Engineer: The target is the bacterial outer membrane protein assembly factor BamB: MKLFRMMFLGLFFSTALITQVSAAPIEDYDFQQERMKLTPDSVMVISTFDSEDHVTAYTYAGVRLWNAPFHAKILSWQIAGDFVFIFSKDRKGTKTYITCLNRHTGAPIWQKP

The starting design is an antibody Fv: VH: EVQLVQSGAEVKKPGSSVKVSCKASGGTSDNNDISWVRQAPGQGLEWMGGIYAINGTTNYAQKFQGRVTITADESTSTAYMELSSLRSEDTAVYYCAREVFDEEDGGWYLDSWGQGTLVTVSS VL: NFMLTQPHSVSESPGKTVTISCTRSSGSISKLSIYWYQQRPGSAPTTVIYRGNKRPSGVPDRFSGSIDSSSNSASLTISGLKTEDEADYYCQSYHMRTDKFVFGGGTKLTVL

Computed backbone of the complex, before any changes:
Amino acid sequence: MKLFRMMFLGLFFSTALITQVSAAPIEDYDFQQERMKLTPDSVMVISTFDSEDHVTAYTYAGVRLWNAPFHAKILSWQIAGDFVFIFSKDRKGTKTYITCLNRHTGAPIWQKP
Amino acid sequence: EVQLVQSGAEVKKPGSSVKVSCKASGGTSDNNDISWVRQAPGQGLEWMGGIYAINGTTNYAQKFQGRVTITADESTSTAYMELSSLRSEDTAVYYCAREVFDEEDGGWYLDSWGQGTLVTVSS
Amino acid sequence: NFMLTQPHSVSESPGKTVTISCTRSSGSISKLSIYWYQQRPGSAPTTVIYRGNKRPSGVPDRFSGSIDSSSNSASLTISGLKTEDEADYYCQSYHMRTDKFVFGGGTKLTVL
Repeated sequence: MKLFRMMFLGLFFSTALITQVSAAPIEDYDFQQERMKLTPDSVMVISTFDSEDHVTAYTYAGVRLWNAPFHAKILSWQIAGDFVFIFSKDRKGTKTYITCLNRHTGAPIWQKP
Repeated sequence: EVQLVQSGAEVKKPGSSVKVSCKASGGTSDNNDISWVRQAPGQGLEWMGGIYAINGTTNYAQKFQGRVTITADESTSTAYMELSSLRSEDTAVYYCAREVFDEEDGGWYLDSWGQGTLVTVSS
Repeated sequence: NFMLTQPHSVSESPGKTVTISCTRSSGSISKLSIYWYQQRPGSAPTTVIYRGNKRPSGVPDRFSGSIDSSSNSASLTISGLKTEDEADYYCQSYHMRTDKFVFGGGTKLTVL
């Protein structure tokens, strides 16, 4: 019951993304899980628009809390406690770095190559 | 070791604005996250706000929201704090300090302080 | 949002031990990292303790920090008190959810 309601919310987001992706293979569903992560009080999403990747946080009611654009390609990410760790590659594709964000405000804490 | 050098003392009239500078030098860091903290005569430390070097993101204490503007110039390694609509109770020593993230504990603290800038607001 | 409350003043004789408290108004002190600053008259503050019992280079080991969950407070302890320890002391923490620094009101230490 509780797990079913959580999956129903996840399915809603996944269904919307899937319907916008023409001819997507089954593996694309697994990649969509990597673009959305849940915390106890927020939904965080990686999206691409204006040729940039963004990390956006919403409440479970869908109110946007913050948005962090990246002038780079996000390769992977992890949420841990009060932090969001973003692994990314520069526009040339030659350098990688890790960026730490405050999970609640989206403020950058540090970045390391 | 980073050193923070602030602009000199200022005397201002009520209703005007003041802009204090904070130049960072030395150490190994090209970018510094900077907080501004003030201290009225005989009073304690009062955090005003700060700026992140990565992208210029600012955050202000609610008391100063709408009156304080914090900026940075990366080319000169200088941060600025501007306080508008000055009143006599804004008479204080204004400090800049480098914000440091404590990677072990996940907290923030201040590890280097400027010498302070006395701003006197009088008729 | 929370406040950090310190006694206005404390005093003690040279050679003795003094403790300065820093009490959290709401929420658990155990969820915070507490930092301590010393400010001598006419000078900028300097850091004397960061989280737990860590001291910057040049700070004597007679300065120590601690947390007491039952009183919801942090403490700065100075043993072997010297006249040069006479200063104002501030505790500070950071509120992650609002990205804001929080200072205690400060404590004047007098060494008699």

How does it sit?

Analyst: It covers strands and loops mostly near the target's C-terminus. Numbered sequentially along each chain, heavy-chain CDR-H2 gathers around target Pro108, while CDR-H3 meets target Phe83, Ile109, Trp110 and Lys112. Light-chain CDR-L3 reaches target Asp41, Asp82, Phe83 and the stretch from Asn102 to Thr105. All structures and binding effects here are computed, with nothing measured in an assay.

Engineer: Heavy-chain Phe101 rests against target Phe83, Ile109 and Trp110. What does the swap F101G do?

Analyst: It is expected to hurt badly, and no reliable pose emerges. Glycine has no side chain, so it probably leaves that hydrophobic patch uncovered. The starting design remains the template, the best so far on which each candidate is built.

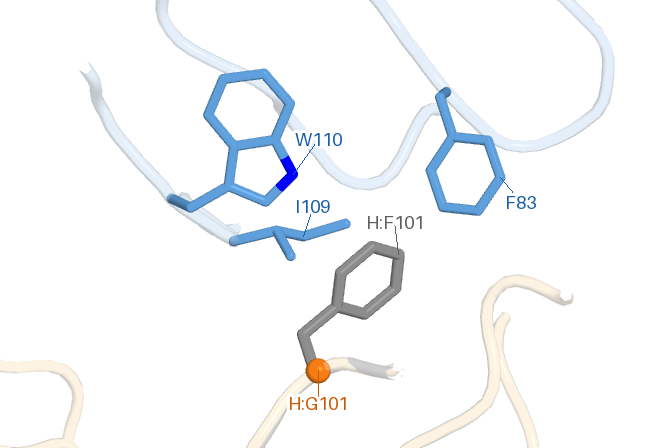
Heavy-chain F101G is laid onto the earlier pose, with the old side chain gray, the new residue orange and target Phe83, Ile109 and Trp110 blue. Throughout, dashed lines are the polar contacts of just the one model drawn; the description keeps to bonds found in a majority of the models.

Engineer: What about heavy-chain F101I + light-chain R97L? Besides that same ring, it replaces an arginine that forms a salt bridge with target Asp41 and touches His104.

Analyst: This candidate is expected to be a far weaker binder, and its placement is uncertain. Isoleucine may cover too little of the patch, and leucine cannot form the salt bridge, but the effects cannot be separated.

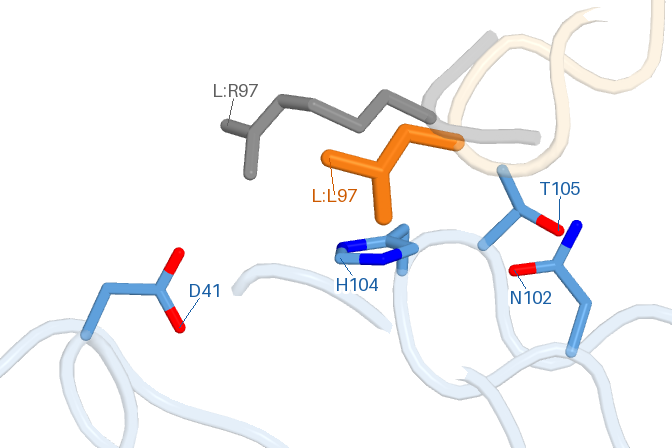
Light-chain R97L is overlaid on the earlier pose beside target Asp41 and His104.

Engineer: Light-chain Met96 contacts target Asp82, Phe83 and Asn102, with a backbone hydrogen bond to Asn102. How does M96H fare?

Analyst: It is expected to hurt severely, leaving no dependable pose. Perhaps a rigid, polar ring cannot follow the surface that flexible methionine fits.

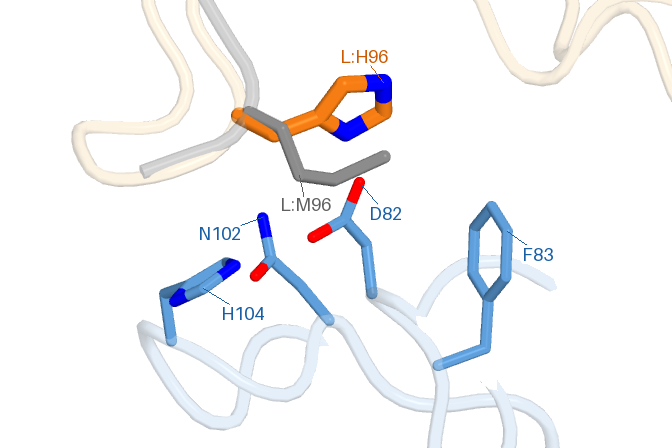
Light-chain M96H is superimposed on the earlier pose near target Asp82, Phe83 and Asn102.

Engineer: And heavy-chain N55D + light-chain D99F? The asparagine touches target Pro108, and the aspartate touches target Thr105.

Analyst: Much weaker binding is expected, with no clear docking position. A charge beside proline or a bulky ring against the polar loop could be responsible.

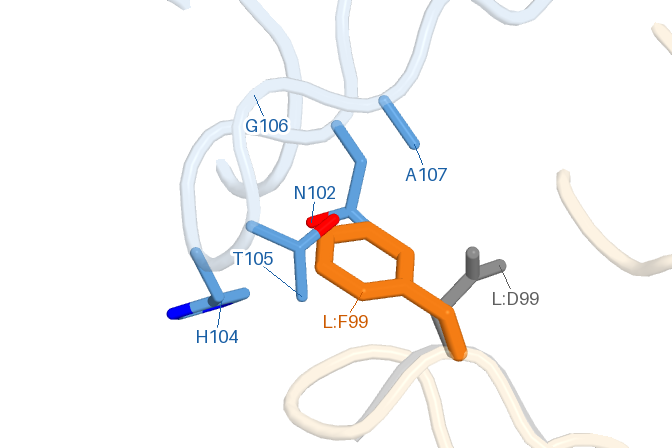
Light-chain D99F is laid onto the earlier pose by target Asn102, His104 and Thr105.

Engineer: Suppose that asparagine beside target Pro108 changes alone, as heavy-chain N55F.

Analyst: Predicted binding is about the same, so the template stays. The ring keeps the Pro108 contact and also reaches target Phe70, but the extra contact brings no evident benefit.

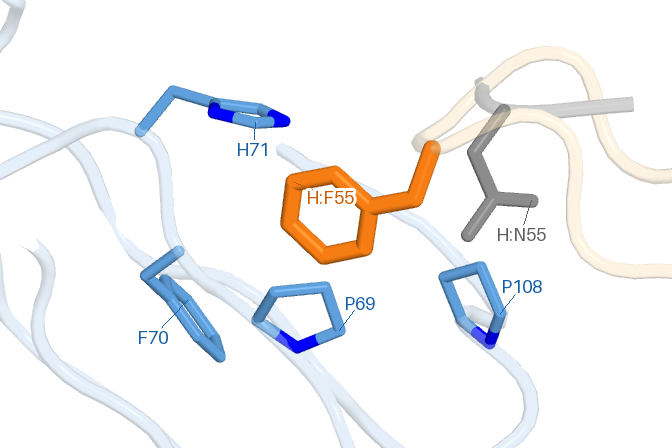
Heavy-chain N55F is shown with target Phe70 and Pro108.

Engineer: Heavy-chain Trp108 lies against target Ile109. What happens with W108F?

Analyst: That is expected to help, and it becomes the template. Phenylalanine still meets Ile109. Elsewhere, heavy-chain Thr57 gains contact with target Pro108, while light-chain Met96 loses its packing against target Asn102. The smaller ring may let the antibody settle differently while preserving a hydrophobic contact.

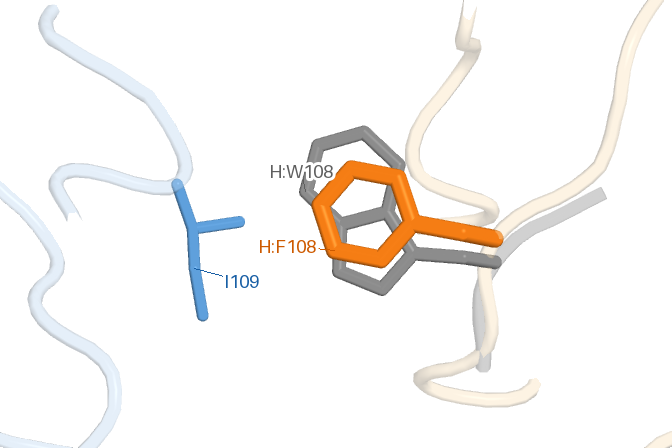
Heavy-chain W108F is shown beside target Ile109.

Engineer: How about heavy-chain T57F + light-chain I29S? The threonine now touches target Pro108, and the isoleucine has no consistent target contact.

Analyst: The candidate is expected to be a stronger binder, and both swaps carry forward. The new ring spreads across target Thr105, Gly106, Ala107 and Pro108, while the serine makes no lasting contact. Those small loop residues plausibly offer a shelf for a flat ring, though neither swap is assessed alone.

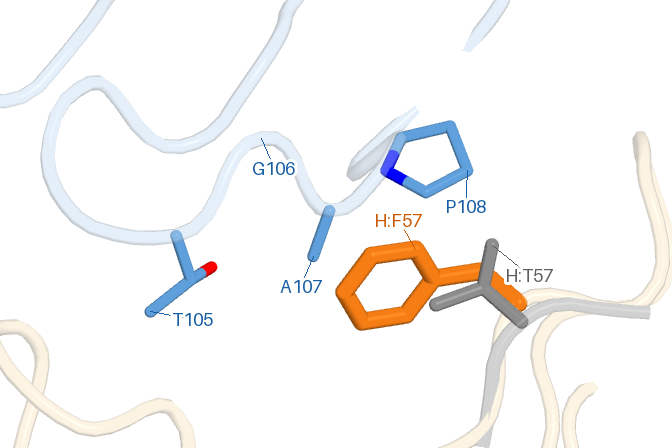
Heavy-chain T57F is shown with target Thr105, Gly106, Ala107 and Pro108.

Engineer: Heavy-chain Tyr52 sits on target Ala107 and Pro108. What does Y52R give?

Analyst: Little change in binding is expected, and the template keeps tyrosine. Arginine loses Ala107 but still touches Pro108 and hydrogen-bonds to its backbone. The new bond may roughly offset the lost packing.

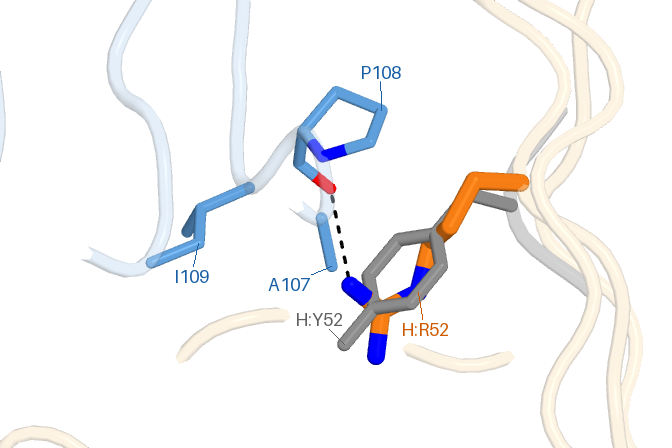
Heavy-chain Y52R is shown near target Ala107, Pro108 and Ile109.

Engineer: Consider heavy-chain I54Y + light-chain R97S. The isoleucine contacts target Pro108, Trp110 and Gln111. In this template, the arginine touches target His104 and lies near the similarly charged Arg103.

Analyst: The pair is expected to hurt. Tyrosine keeps Pro108 and Gln111 but trades Trp110 for target Phe70, and serine still touches His104. Any relief of charge repulsion seems outweighed by a poorer fit at one or both positions.

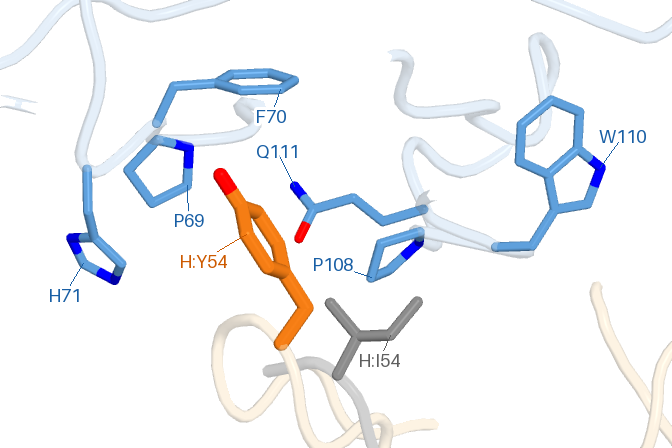
Heavy-chain I54Y is shown among target Phe70, Pro108, Trp110 and Gln111.

Engineer: What about heavy-chain Y52L + light-chain R97E, replacing the tyrosine on target Ala107 and Pro108 and reversing the charge beside target Arg103 and His104?

Analyst: This is expected to be a much weaker binder. Leucine retains only Pro108, and glutamate retains His104. Hydrogen bonds appear from light-chain Ser30 to target Asp82 and from light-chain Asp99 to target Asn102 and Thr105. However, light-chain Tyr94 loses its bond to Asn102, and heavy-chain Ile54 and Phe57 lose target Trp110 and Gly106, respectively. The new polar contacts apparently fail to make up for the disturbed fit.

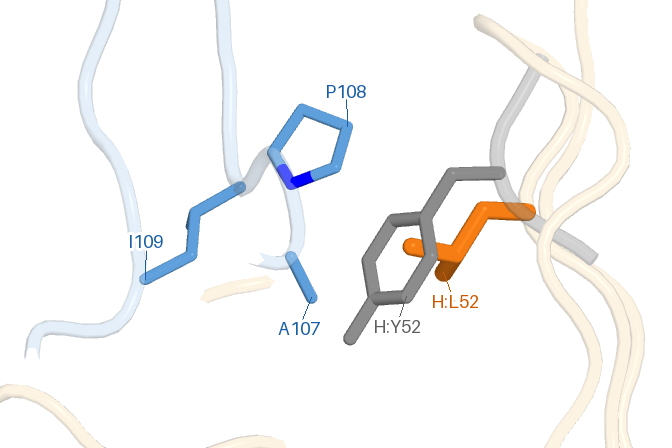
Heavy-chain Y52L is shown beside target Ala107 and Pro108.

Engineer: And heavy-chain F108H + light-chain R97S? The phenylalanine rests on target Ile109, the arginine on target His104.

Analyst: Together they are expected to hurt greatly, and the complex has no trustworthy pose. Histidine is plausibly too polar a partner for Ile109, although losing the arginine may contribute.

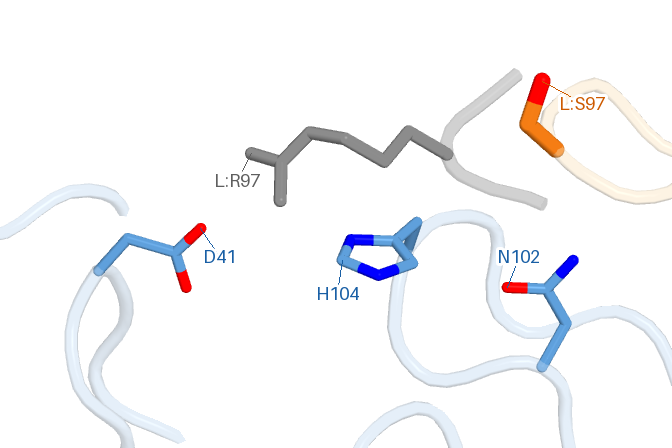
Light-chain R97S is shown with target Asp41, Asn102 and His104.

Engineer: Heavy-chain Tyr52 and Asn55 both touch target Pro108, and the tyrosine also meets Ala107. How does heavy-chain Y52W + N55V do?

Analyst: Binding is expected to be far weaker, with no settled placement. Tryptophan might crowd the loop, or branched valine might distort CDR-H2. Since phenylalanine is tolerated at heavy-chain position 55, loss of the amide alone is an unlikely explanation.

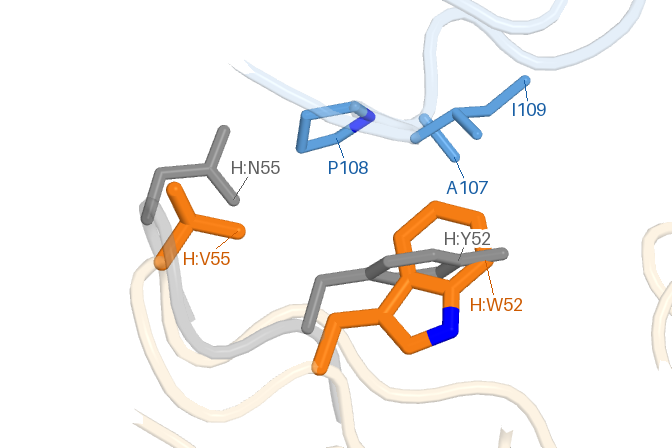
Heavy-chain Y52W + N55V is shown by target Ala107, Pro108 and Ile109.

Engineer: Take heavy-chain F57L + light-chain M96H. The ring covers target Thr105 through Pro108, while the methionine touches target Asp82 and Phe83 and makes its backbone bond to Asn102.

Analyst: The combination is expected to hurt badly, and its contacts cannot be assigned reliably. M96H is already predicted to be damaging alone, so this says little about leucine.

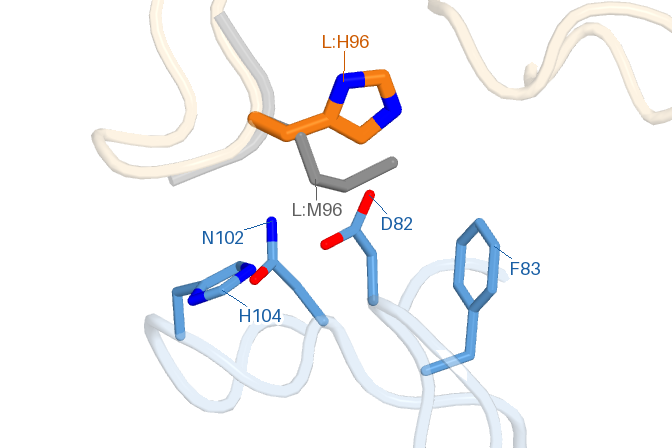
Light-chain M96H is shown near target Asp82, Phe83 and Asn102.

Engineer: What of heavy-chain I54T + light-chain R97N? That changes the isoleucine on target Pro108, Trp110 and Gln111, and the arginine on target His104.

Analyst: A far weaker binder is expected, without a convincing pose. Threonine offers less hydrophobic surface and asparagine less reach, and either could matter.

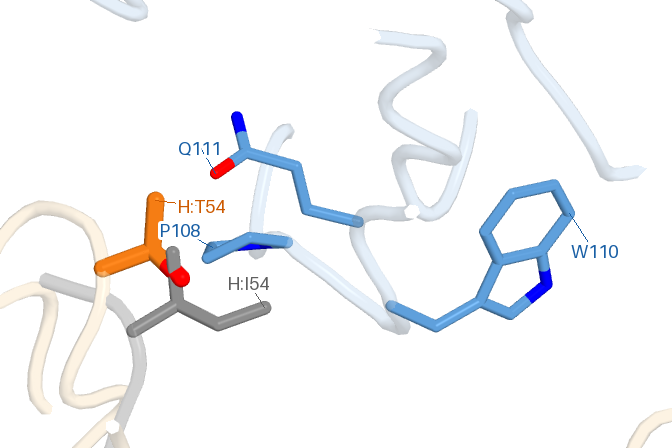
Heavy-chain I54T is shown with target Pro108, Trp110 and Gln111.

Engineer: Heavy-chain Y52Q + light-chain R97H replaces the tyrosine against target Ala107 and Pro108, along with that arginine by His104. What follows?

Analyst: It is expected to hurt severely, and the binding position is unresolved. Glutamine may replace neither tyrosine's packing nor the hydrogen bond that arginine makes there, but the light-chain swap could equally be at fault.

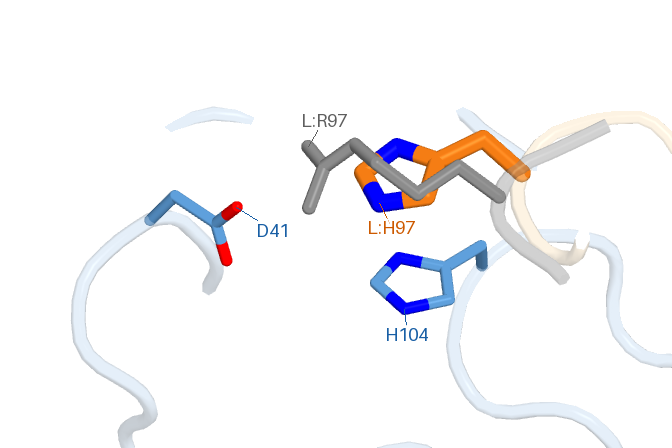
Light-chain R97H is shown beside target Asp41 and His104.

Engineer: How about heavy-chain E99M + F101W? The glutamate has no persistent target contact, and the phenylalanine covers target Phe83, Ile109 and Trp110.

Analyst: This is expected to be a stronger binder, and both swaps enter the template. Tryptophan meets the same residues, while methionine has no regular contact with the target. The larger ring may cover the patch more fully, or removing the charge may help CDR-H3 settle. Neither can be credited separately.

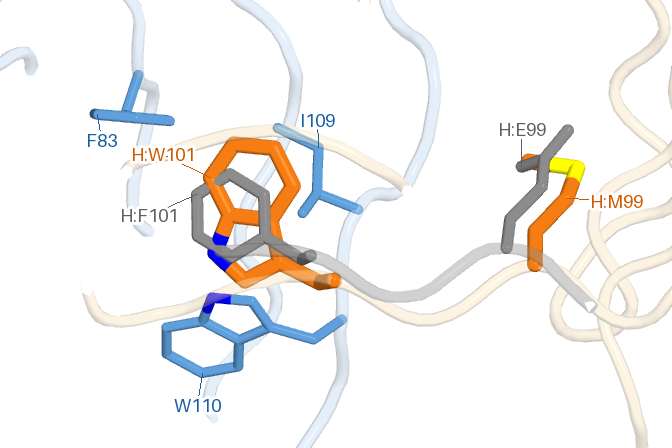
Heavy-chain E99M + F101W is shown with target Phe83, Ile109 and Trp110.

Engineer: And light-chain T98H + D99S? The threonine only grazes target Thr105, while the aspartate rests against it.

Analyst: These swaps are expected to hurt, so the template stands. Histidine also just brushes Thr105. Serine keeps the packing and hydrogen-bonds to target Asn102 and Thr105, but light-chain Tyr94 loses its bond to Asn102. That exchange of partners may cost more than it returns.

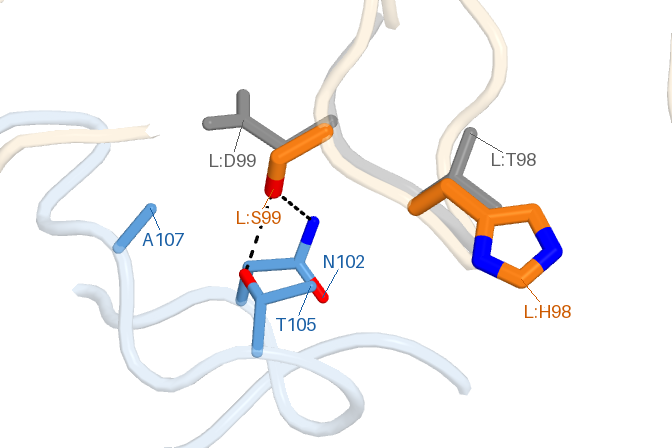
Light-chain T98H + D99S is shown near target Asn102, Thr105 and Ala107.

Engineer: Which design comes out best overall?

Analyst: The one carrying heavy-chain T57F + E99M + F101W + W108F and light-chain I29S. It is expected to be a far stronger binder than the start, and its interface is predicted with confidence.

Its sequence is: VH: EVQLVQSGAEVKKPGSSVKVSCKASGGTSDNNDISWVRQAPGQGLEWMGGIYAINGFTNYAQKFQGRVTITADESTSTAYMELSSLRSEDTAVYYCARMVWDEEDGGFYLDSWGQGTLVTVSS VL: NFMLTQPHSVSESPGKTVTISCTRSSGSSSKLSIYWYQQRPGSAPTTVIYRGNKRPSGVPDRFSGSIDSSSNSASLTISGLKTEDEADYYCQSYHMRTDKFVFGGGTKLTVL

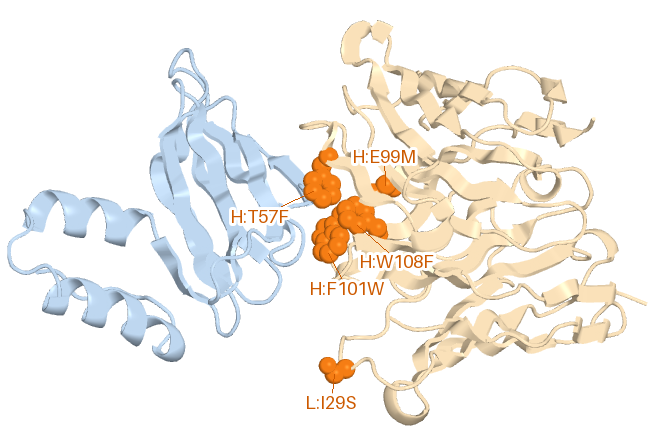
The whole final complex is shown with the target pale blue, the binder pale orange and side chains that differ from the start as orange spheres.

Engineer: What does this target want from a binder?

Analyst: The predictions favor aromatic cover from the heavy chain. That means a large ring at position 101 over target Phe83, Ile109 and Trp110, phenylalanine at 57 along target Thr105 through Pro108, and phenylalanine in preference to tryptophan at 108. Only that last gain comes from an isolated swap. Around target Pro108, they favor keeping heavy-chain Ile54, while heavy-chain 52 accepts tyrosine or arginine and 55 accepts asparagine or phenylalanine.

On the light chain, they favor flexible Met96 against target Asp82 and Phe83, with Tyr94 hydrogen-bonded to target Asn102 and Asp99 against target Thr105. The best design also has salt bridges from light-chain Arg97 to target Asp41 and from heavy-chain Glu103 to target Lys112.

The clearest things to avoid are glycine at heavy-chain 101 and histidine at light-chain 96. Every candidate replacing light-chain Arg97 is also predicted to bind more weakly, though each carries a second swap. The predictions favor preserving this fit over adding hydrogen bonds at the expense of existing contacts.